Antibody mutations at an acidic site on a DUF309 domain-containing protein

An aspartate in a loop of the target, a DUF309 domain-containing protein, marks the site we will study. More acidic residues lie in the same loop and on nearby helices, beside a small nonpolar patch. Our binder is an antibody Fv.

Target sequence: MRSEQDLFHELSYYTLSHPDPSFIHQHIVDAFAAQRADGKTKRIALTFALVGLYLHLEKGYTGRRVQLAHMEMARKKRDWPAIELPDERGDVTVSDVLAAPPGAERDSMIDTWCASVWGAYKQSHAQIARLARDMLE

Starting heavy and light chains: VH: EVQLVQSGAEVKKPGASVKVSCKASGYAFTTSRMHWVRQAPGQGLEWIGYIKVYNGKTTYARKFQGRVTMTADTSTSTVYMELSSLRSEDTAVYYCARRGYYGTRGRWYWGQGTLVTVSS VL: DVQVTQSPSSLSASVGDRVTITCRSSQSYKPIIASNNLSWYLHKPGKAPQLLIYEASFRASGVPDRFSGSGSGTDFTLTISSLQPEDFATYYCQQYYLFRLTFGQGTKVEIK

Structure prediction before any mutation:
Amino acid sequence: MRSEQDLFHELSYYTLSHPDPSFIHQHIVDAFAAQRADGKTKRIALTFALVGLYLHLEKGYTGRRVQLAHMEMARKKRDWPAIELPDERGDVTVSDVLAAPPGAERDSMIDTWCASVWGAYKQSHAQIARLARDMLE
Amino acid sequence: EVQLVQSGAEVKKPGASVKVSCKASGYAFTTSRMHWVRQAPGQGLEWIGYIKVYNGKTTYARKFQGRVTMTADTSTSTVYMELSSLRSEDTAVYYCARRGYYGTRGRWYWGQGTLVTVSS
Amino acid sequence: DVQVTQSPSSLSASVGDRVTITCRSSQSYKPIIASNNLSWYLHKPGKAPQLLIYEASFRASGVPDRFSGSGSGTDFTLTISSLQPEDFATYYCQQYYLFRLTFGQGTKVEIK
């Protein structure tokens, strides 16, 4: 049985194997990081992943624009917050994304995966929205 | 502990509708889909569809499109499945079910079942 | 749509017998994805289906060691190494693909 990490590497190859002005790869990075976060995950990593999901799903950012927002946040150098990890991390996984055929169906499943993970962090939504506003506006 | 508790048995006449409830507890209700499955006497398990609890969007198996409606009430953590234009072959035990996520593995949780009897 | 075919449809066995049930998925996608989404259930009338095996080979909590699952790709096997009286039931495989559930037609295991 292959690890979920192996599946993520396969999905990464898919998103990086051709030019993509929208840079949808950013979304799979954020979804995977947030879904798999544990006690060893650095605060900056989880914070950036969740801000990325917020910007994409609630503000309509492309992956390229999320990347630029992450660069802006990184320049400001601060103590990043502790974010509570939910017990369940959504019902969509990288395996479900890879089950969809390549192309529009798979790209749509990436958004479904992102939404599932973001929904699992519902208790943190207000915290992340405030942080994004404070840092990017 | 995840629990799915369904409403009690129902007896209906052909042509009527039935609405079965499934009350969820022990997890964040909006994080997963709720599926419905039935088993008619002497038959196998048959998937009916699901509701995405977060936004209310549904997907129904082709066989049930036009006769089934699923809804969710987040204030009571309850999902409903309504089947209309009932026929005798709709006599079955109806189950709600959900998939949980724990790391790389998903488990399935089932309600206790609701017997719906359609008799003339 | 994914189709799942079980074999046999029924069998007769005695307590202590080794029982093998097979499941073939019509899904031709990558074997690990098919395996990651295949489950086996035991079902008795009047009770909810009982999860035995998930992700093709992992035993669910509380399931005895006599139950084991194997296989990948399109072909999967449930094995009961030494049949017990409580094991006379109907068994189903379940494929979960793009949020749709597909069940095999079931295998009824009856006392000989």
């Amino acid at each position: 049985m292959r690890s979920e990490q192996d599946l993520f590497h396969e999905l990464s190859y898919y998103t990086l194997s051709h030019p993509d002005p929208s840079f949808i790869h950013q979304h799979i990075v954020d979804a995977f990081a947030a879904q798999r976060a544990d006690g060893k995950t650095k605060r900056i990593a989880l914070t950036f992943a969740l801000v990325g999901l917020y910007l994409h799903l609630e503000k309509g950012y492309t992956g390229r624009r999320v990347q630029l927002a992450h660069m802006e946040m990184a320049r400001k150098k601060r103590d990043w917050p502790a974010i509570e990890l939910p017990d369940e991390r959504g019902d969509v996984t990288v395996s479900d994304v890879l089950a969809a055929p390549p192309g529009a169906e798979r790209d749509s499943m990436i958004d479904t995966w992102c939404a599932s993970v973001w929904g699992a962090y519902k208790q943190s939504h207000a915290q992340i929205a405030r942080l994004a506003r404070d840092m990017l506006e | 502990e995840v629990q799915l508790v369904q409403s009690g048995a129902e007896v209906k006449k052909p042509g009527a509708s039935v609405k079965v409830s499934c009350k969820a507890s022990g997890y964040a209700f909006t994080t997963s889909r709720m599926h419905w499955v039935r088993q008619a006497p002497g038959q196998g398990l048959e998937w009916i569809g699901y509701i995405k609890v977060y936004n209310g969007k549904t997907t129904y198996a082709r066989k049930f499109q036009g006769r089934v409606t699923m809804t969710a009430d987040t204030s009571t953590s309850t999902v409903y499945m309504e089947l209309s234009s009932l026929r005798s072959e709709d006599t079955a035990v109806y189950y709600c079910a959900r998939r949980g996520y724990y790391g790389t593995r998903g488990r399935w949780y089932w309600g206790q079942g609701t017997l719906v009897t359609v008799s003339s | 749509d994914v189709q799942v075919t079980q074999s046999p449809s029924s069998l007769s066995a005695s307590v202590g017998d080794r029982v093998t049930i097979t499941c073939r998925s019509s899904q031709s996608y990558k074997p690990i994805i098919a395996s990651n989404n295949l489950s086996w259930y035991l079902h008795k009338p009047g009770k909810a289906p009982q999860l035995l095996i998930y992700e093709a080979s992992f035993r669910a909590s509380g399931v005895p060691d006599r139950f084991s699952g194997s296989g990948s790709g399109t072909d999967f096997t449930l094995t009961i190494s030494s049949l017990q009286p409580e094991d006379f039931a109907t068994y189903y495989c379940q494929q979960y693909y793009l949020f749709r559930l597909t069940f095999g037609q079931g295998t009824k295991v009856e006392i000989k």

All structures here are computed rather than measured, as is each verdict on whether a mutation strengthens, weakens or preserves binding. Numbering runs sequentially along each chain.

At the start, the aspartate, target Asp91, pairs with heavy Arg33, while heavy Arg98 and Arg99 pair with target Glu88 and Asp96. The light chain covers the nonpolar patch around target Ala99. We compare each variant with the baseline, meaning the best design so far.

The predicted interface for light K30R/F99N is far worse than that of the baseline. Light Lys30 ordinarily forms a salt bridge with target Glu10, and light Phe99 rests against target Val92, Asp96 and Met109. The variant cannot be placed reliably, so its contacts are unknown. Arginine keeps the charge while asparagine gives up the ring, making F99N the more natural suspect, though neither is tested alone.

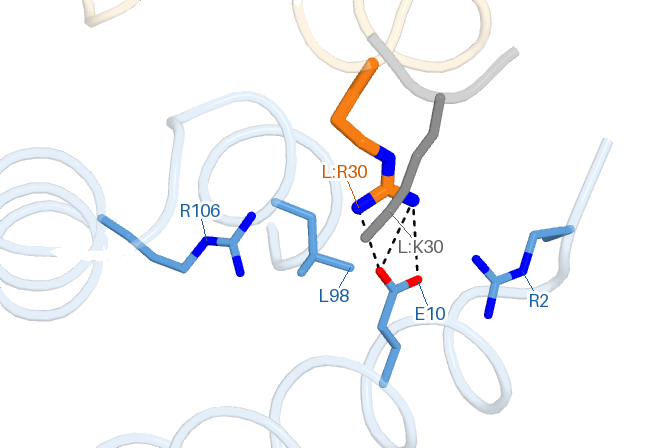
Light K30R near target Glu10 and Arg106, with the old side chain gray, the new one orange and target residues blue. Each close-up shows one of several predicted models, with close polar atoms joined by dashes; only those that persist from model to model count as bonds in the text.

In the modelled complex, heavy S32R binds far less favorably than the baseline. The small serine sits against target Asp91, and no dependable arrangement emerges with arginine. A positive charge beside an aspartate looks attractive, but there may be too little room for it.

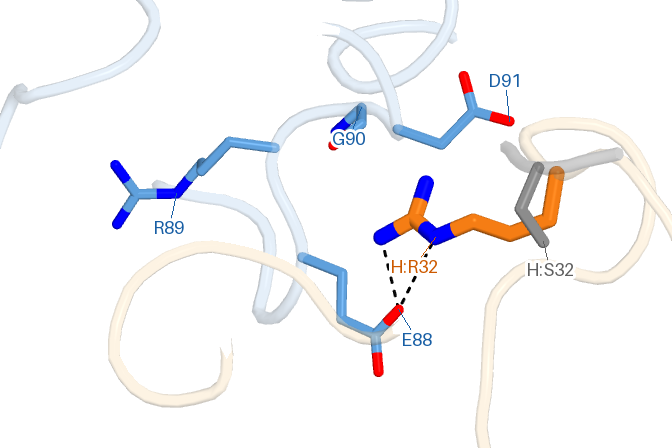
Heavy S32R beside target Glu88, Arg89, Gly90 and Asp91.

With heavy G103Y and light L98F, binding is expected to fall sharply. Heavy Gly103 only grazes target Glu4, while light Leu98 lies on target Ala99 and Ala100. Both mutations add bulk and could cause crowding, but the new geometry is too uncertain to tell.

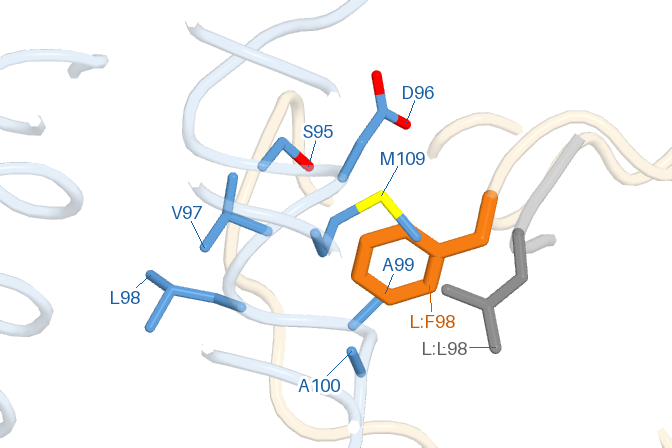
Light L98F laid onto the earlier design's pose, near target Asp96, Ala99 and Ala100.

For heavy T104Q with light K30Y, the computed interface is much poorer than the baseline's. Heavy Thr104 normally touches target Glu4, and tyrosine at light position 30 lacks the charge to form lysine's salt bridge with target Glu10. Without a trustworthy structure or separate variants, we cannot divide the blame.

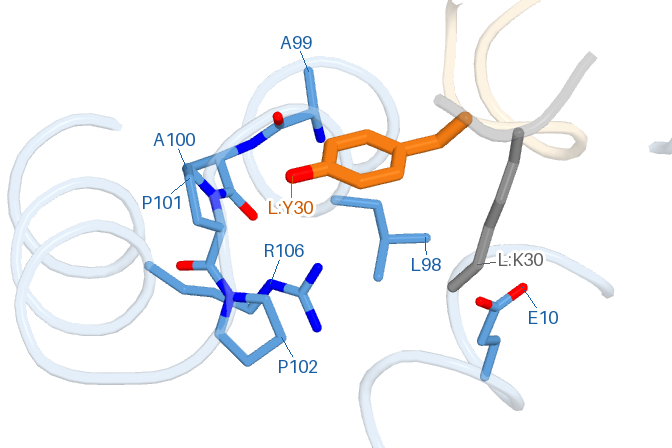
Light K30Y laid onto the earlier design's pose, near target Glu10, Leu98 and Arg106.

Heavy R33Y/T104N is predicted to bind far more weakly than the baseline. Heavy Arg33 holds target Asp91 through a salt bridge and a hydrogen bond from its own backbone. Tyrosine removes that charge, while asparagine replaces the threonine beside target Glu4. Either could matter, and the new contacts are unresolved.

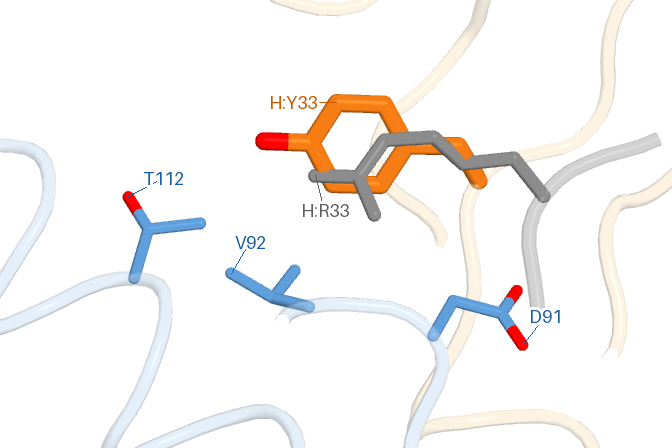
Heavy R33Y with target Asp91, Val92 and Thr112.

Combining heavy Y102F with light L98F is expected to reduce binding greatly. The heavy mutation deletes the hydroxyl of a tyrosine hydrogen-bonded to target Glu88, and the light one enlarges the residue over target Ala99 and Ala100. No convincing binding mode shows how either ring settles.

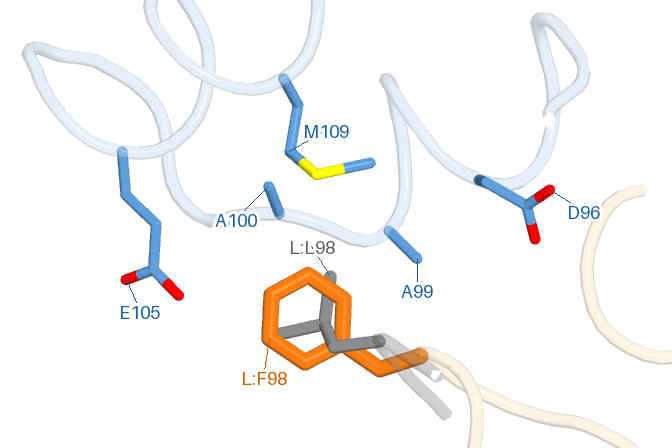
Light L98F with target Ala99, Ala100, Glu105 and Met109.

The modelled interface for heavy S32N with light L98F is also far worse than the baseline's, and its geometry is uncertain. Asparagine adds size next to target Asp91, as arginine does. L98F has now accompanied three large losses, which is suggestive, but each time another mutation could be responsible.

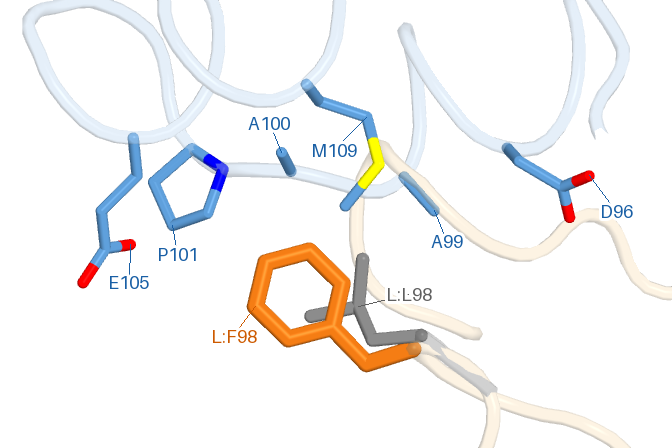
Light L98F laid onto the earlier design's pose, near target Ala99, Ala100 and Pro101.

In the computed complex, heavy T58A binds about as favorably as the baseline. Neither threonine nor alanine keeps any lasting contact with the target, which probably explains the indifference. The starting design remains our baseline.

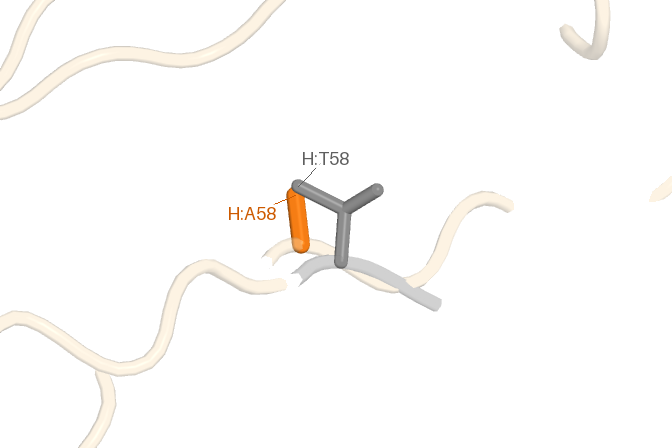
Heavy T58A, with no target residue close enough to draw.

With heavy S32R/T104H, expected binding drops steeply. Compact residues against target Asp91 and Glu4 both grow, and the antibody finds no well-defined position. S32R is very costly alone, so we learn only that histidine does not rescue it.

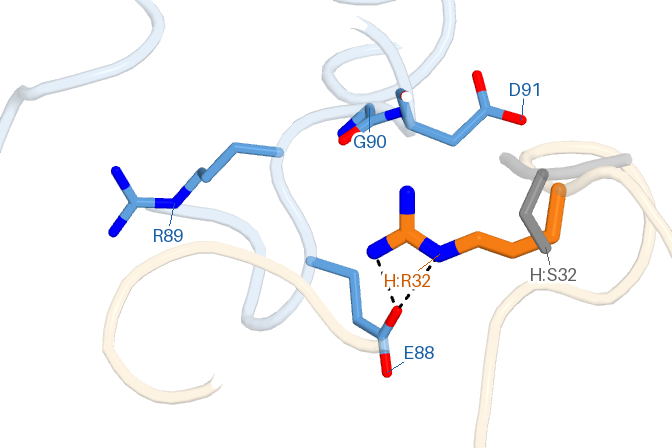
Heavy S32R alongside target residues Glu88 through Asp91.

The predicted interface for heavy Y102S with light K30H is better than the baseline's. Heavy Ser102 gives up tyrosine's contacts with target Glu88 and hydrogen-bonds to the backbone of target Asp87. Light His30 meets target Glu10 with a hydrogen bond in place of the salt bridge. Heavy Thr31 also gains a main-chain hydrogen bond with the backbone of target Asp91. Shorter polar side chains may let the loops seat better, though we cannot credit either alone. Both mutations enter the baseline.

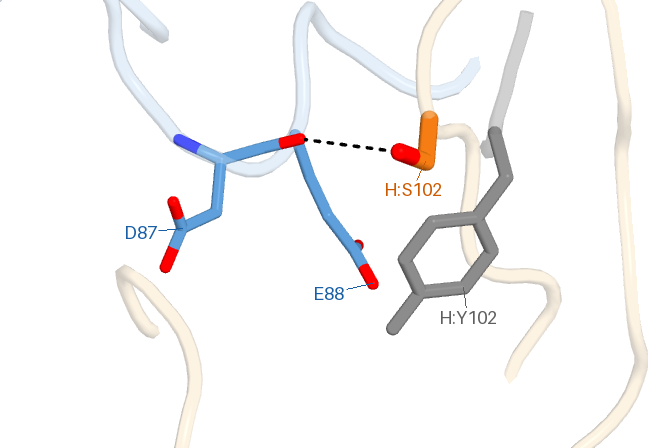
Heavy Y102S with target Asp87 and Glu88.

Light H30K/Y97I is modelled to bind less favorably than this new baseline. Lysine restores the salt bridge to target Glu10. However, light Tyr97 lies against target Ala99 and hydrogen-bonds to its backbone, whereas isoleucine scarcely reaches it. That loss is a plausible cause, although the return to lysine may contribute. Restoring a charge pair does not guarantee a net gain.

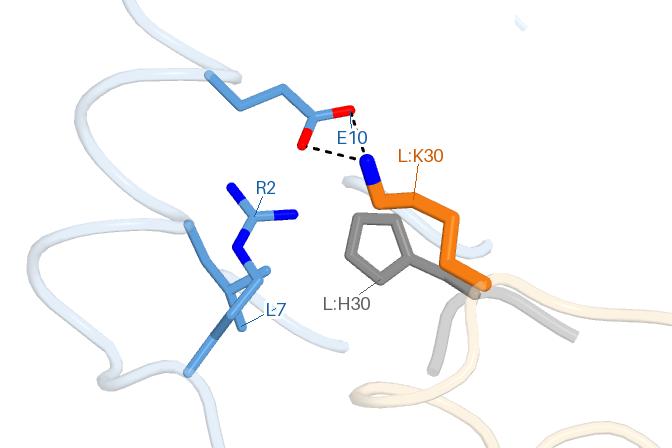
Light H30K with target Arg2, Leu7 and Glu10.

With heavy T31Y and light F99L, binding is expected to decrease. Heavy Tyr31 reaches target Gly119 and His125 but forfeits threonine's contact with Ala120 and backbone bond with Asp91. Heavy Ser32 also leaves Asp91. Light Leu99 keeps target Asp96 and Met109 but loses Val92. A new backbone bond between heavy Tyr101 and target Gly90 apparently does not compensate, and the baseline stands.

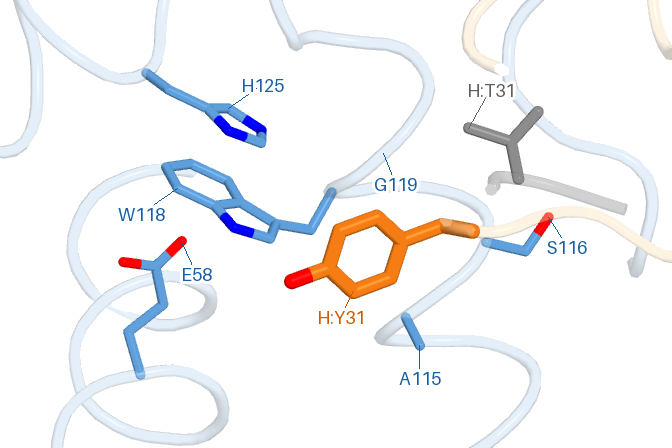
Heavy T31Y near target Ala115, Gly119 and His125, with the old binder laid onto the new pose.

The computed interface for heavy K52Y/G106N is far better than the baseline's. Neither original residue engages the target consistently, but heavy Tyr52 now leans on target Thr112, and heavy Asn106 brushes target Thr93. Around target Asp91, heavy Arg33 adds close contact and heavy Arg99 hydrogen-bonds to its backbone. The backbone of heavy Gly103 bonds to target Arg36, while heavy Thr31 releases target Asp91 and Ala120. The ring may fill unused space, and replacing glycine may steady its loop. We carry both forward without knowing their separate shares.

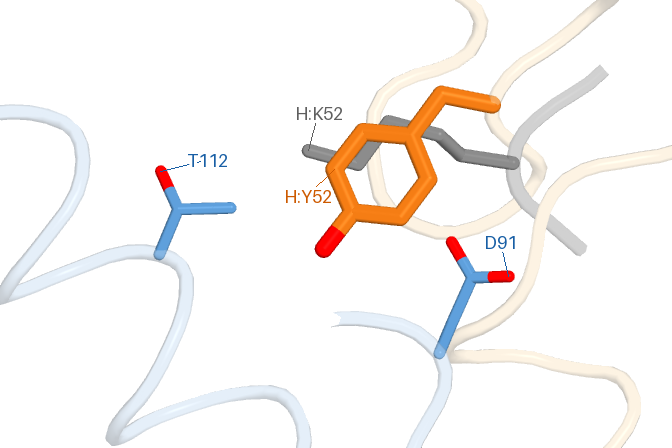
Heavy K52Y with target Asp91 and Thr112.

In the modelled complex, heavy R33W binds more favorably than that baseline and is kept. Tryptophan surrenders arginine's salt bridge but lies across target Asp91 and Val92, with its backbone hydrogen-bonded to Asp91. Heavy Val2 and Tyr27 now meet target Glu88, and heavy Thr31 meets target Ala115, although heavy Gly103 loses its bond to target Arg36. The charge may be dispensable because heavy Arg98 pairs with Asp91 in this design. Tyrosine fared badly here, in an earlier background and alongside T104N, so we cannot assume any aromatic ring will do.

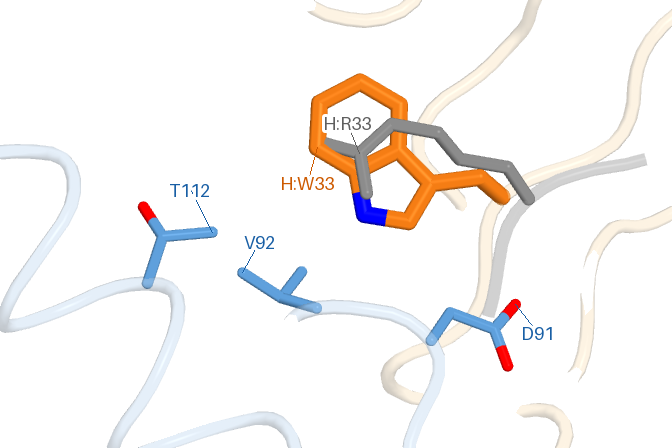
Heavy R33W with target Asp91, Val92 and Thr112.

The best design overall carries heavy R33W/K52Y/Y102S/G106N and light K30H. Its interface is confidently modelled, and its predicted binding is far better than at the start.

Final sequence: VH: EVQLVQSGAEVKKPGASVKVSCKASGYAFTTSWMHWVRQAPGQGLEWIGYIYVYNGKTTYARKFQGRVTMTADTSTSTVYMELSSLRSEDTAVYYCARRGYSGTRNRWYWGQGTLVTVSS VL: DVQVTQSPSSLSASVGDRVTITCRSSQSYHPIIASNNLSWYLHKPGKAPQLLIYEASFRASGVPDRFSGSGSGTDFTLTISSLQPEDFATYYCQQYYLFRLTFGQGTKVEIK

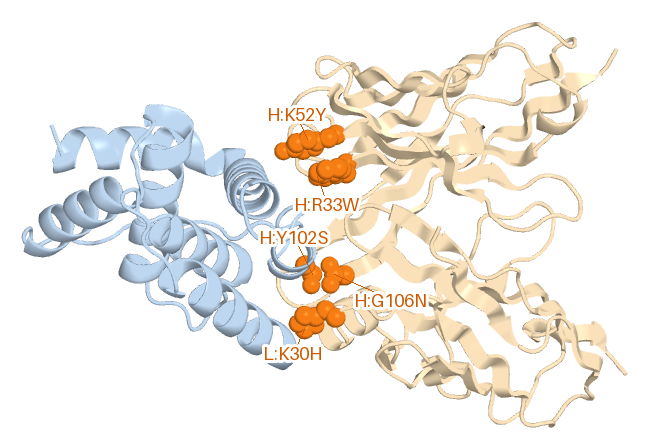
The whole final complex, with the target pale blue, the binder pale orange and side chains that differ from the start as orange spheres.

What does this target want? The predictions favor arginines at heavy positions 98 and 99 facing target Glu88, Asp91 and Asp96, with aromatic residues around them. Heavy Trp33 covers target Asp91 and Val92, heavy Tyr52 rests on target Thr112, and heavy Tyr101 hydrogen-bonds to target Glu4, Arg36 and Arg89. Light Ile33, Tyr97, Leu98 and Phe99 supply nonpolar surface around target Ala99, Val92 and Met109. Modest polar residues suit heavy positions 102 and 106 and light position 30, at least in the combinations tried.

The clearest thing to avoid is arginine at heavy position 32, where the predictions prefer serine. Paired mutations also caution, less firmly, against enlarging heavy Thr31, Gly103, Thr104 or light Leu98, and against removing the rings of light Tyr97 and Phe99. Even on this acidic surface, a positive charge appears useful only where the side chain fits.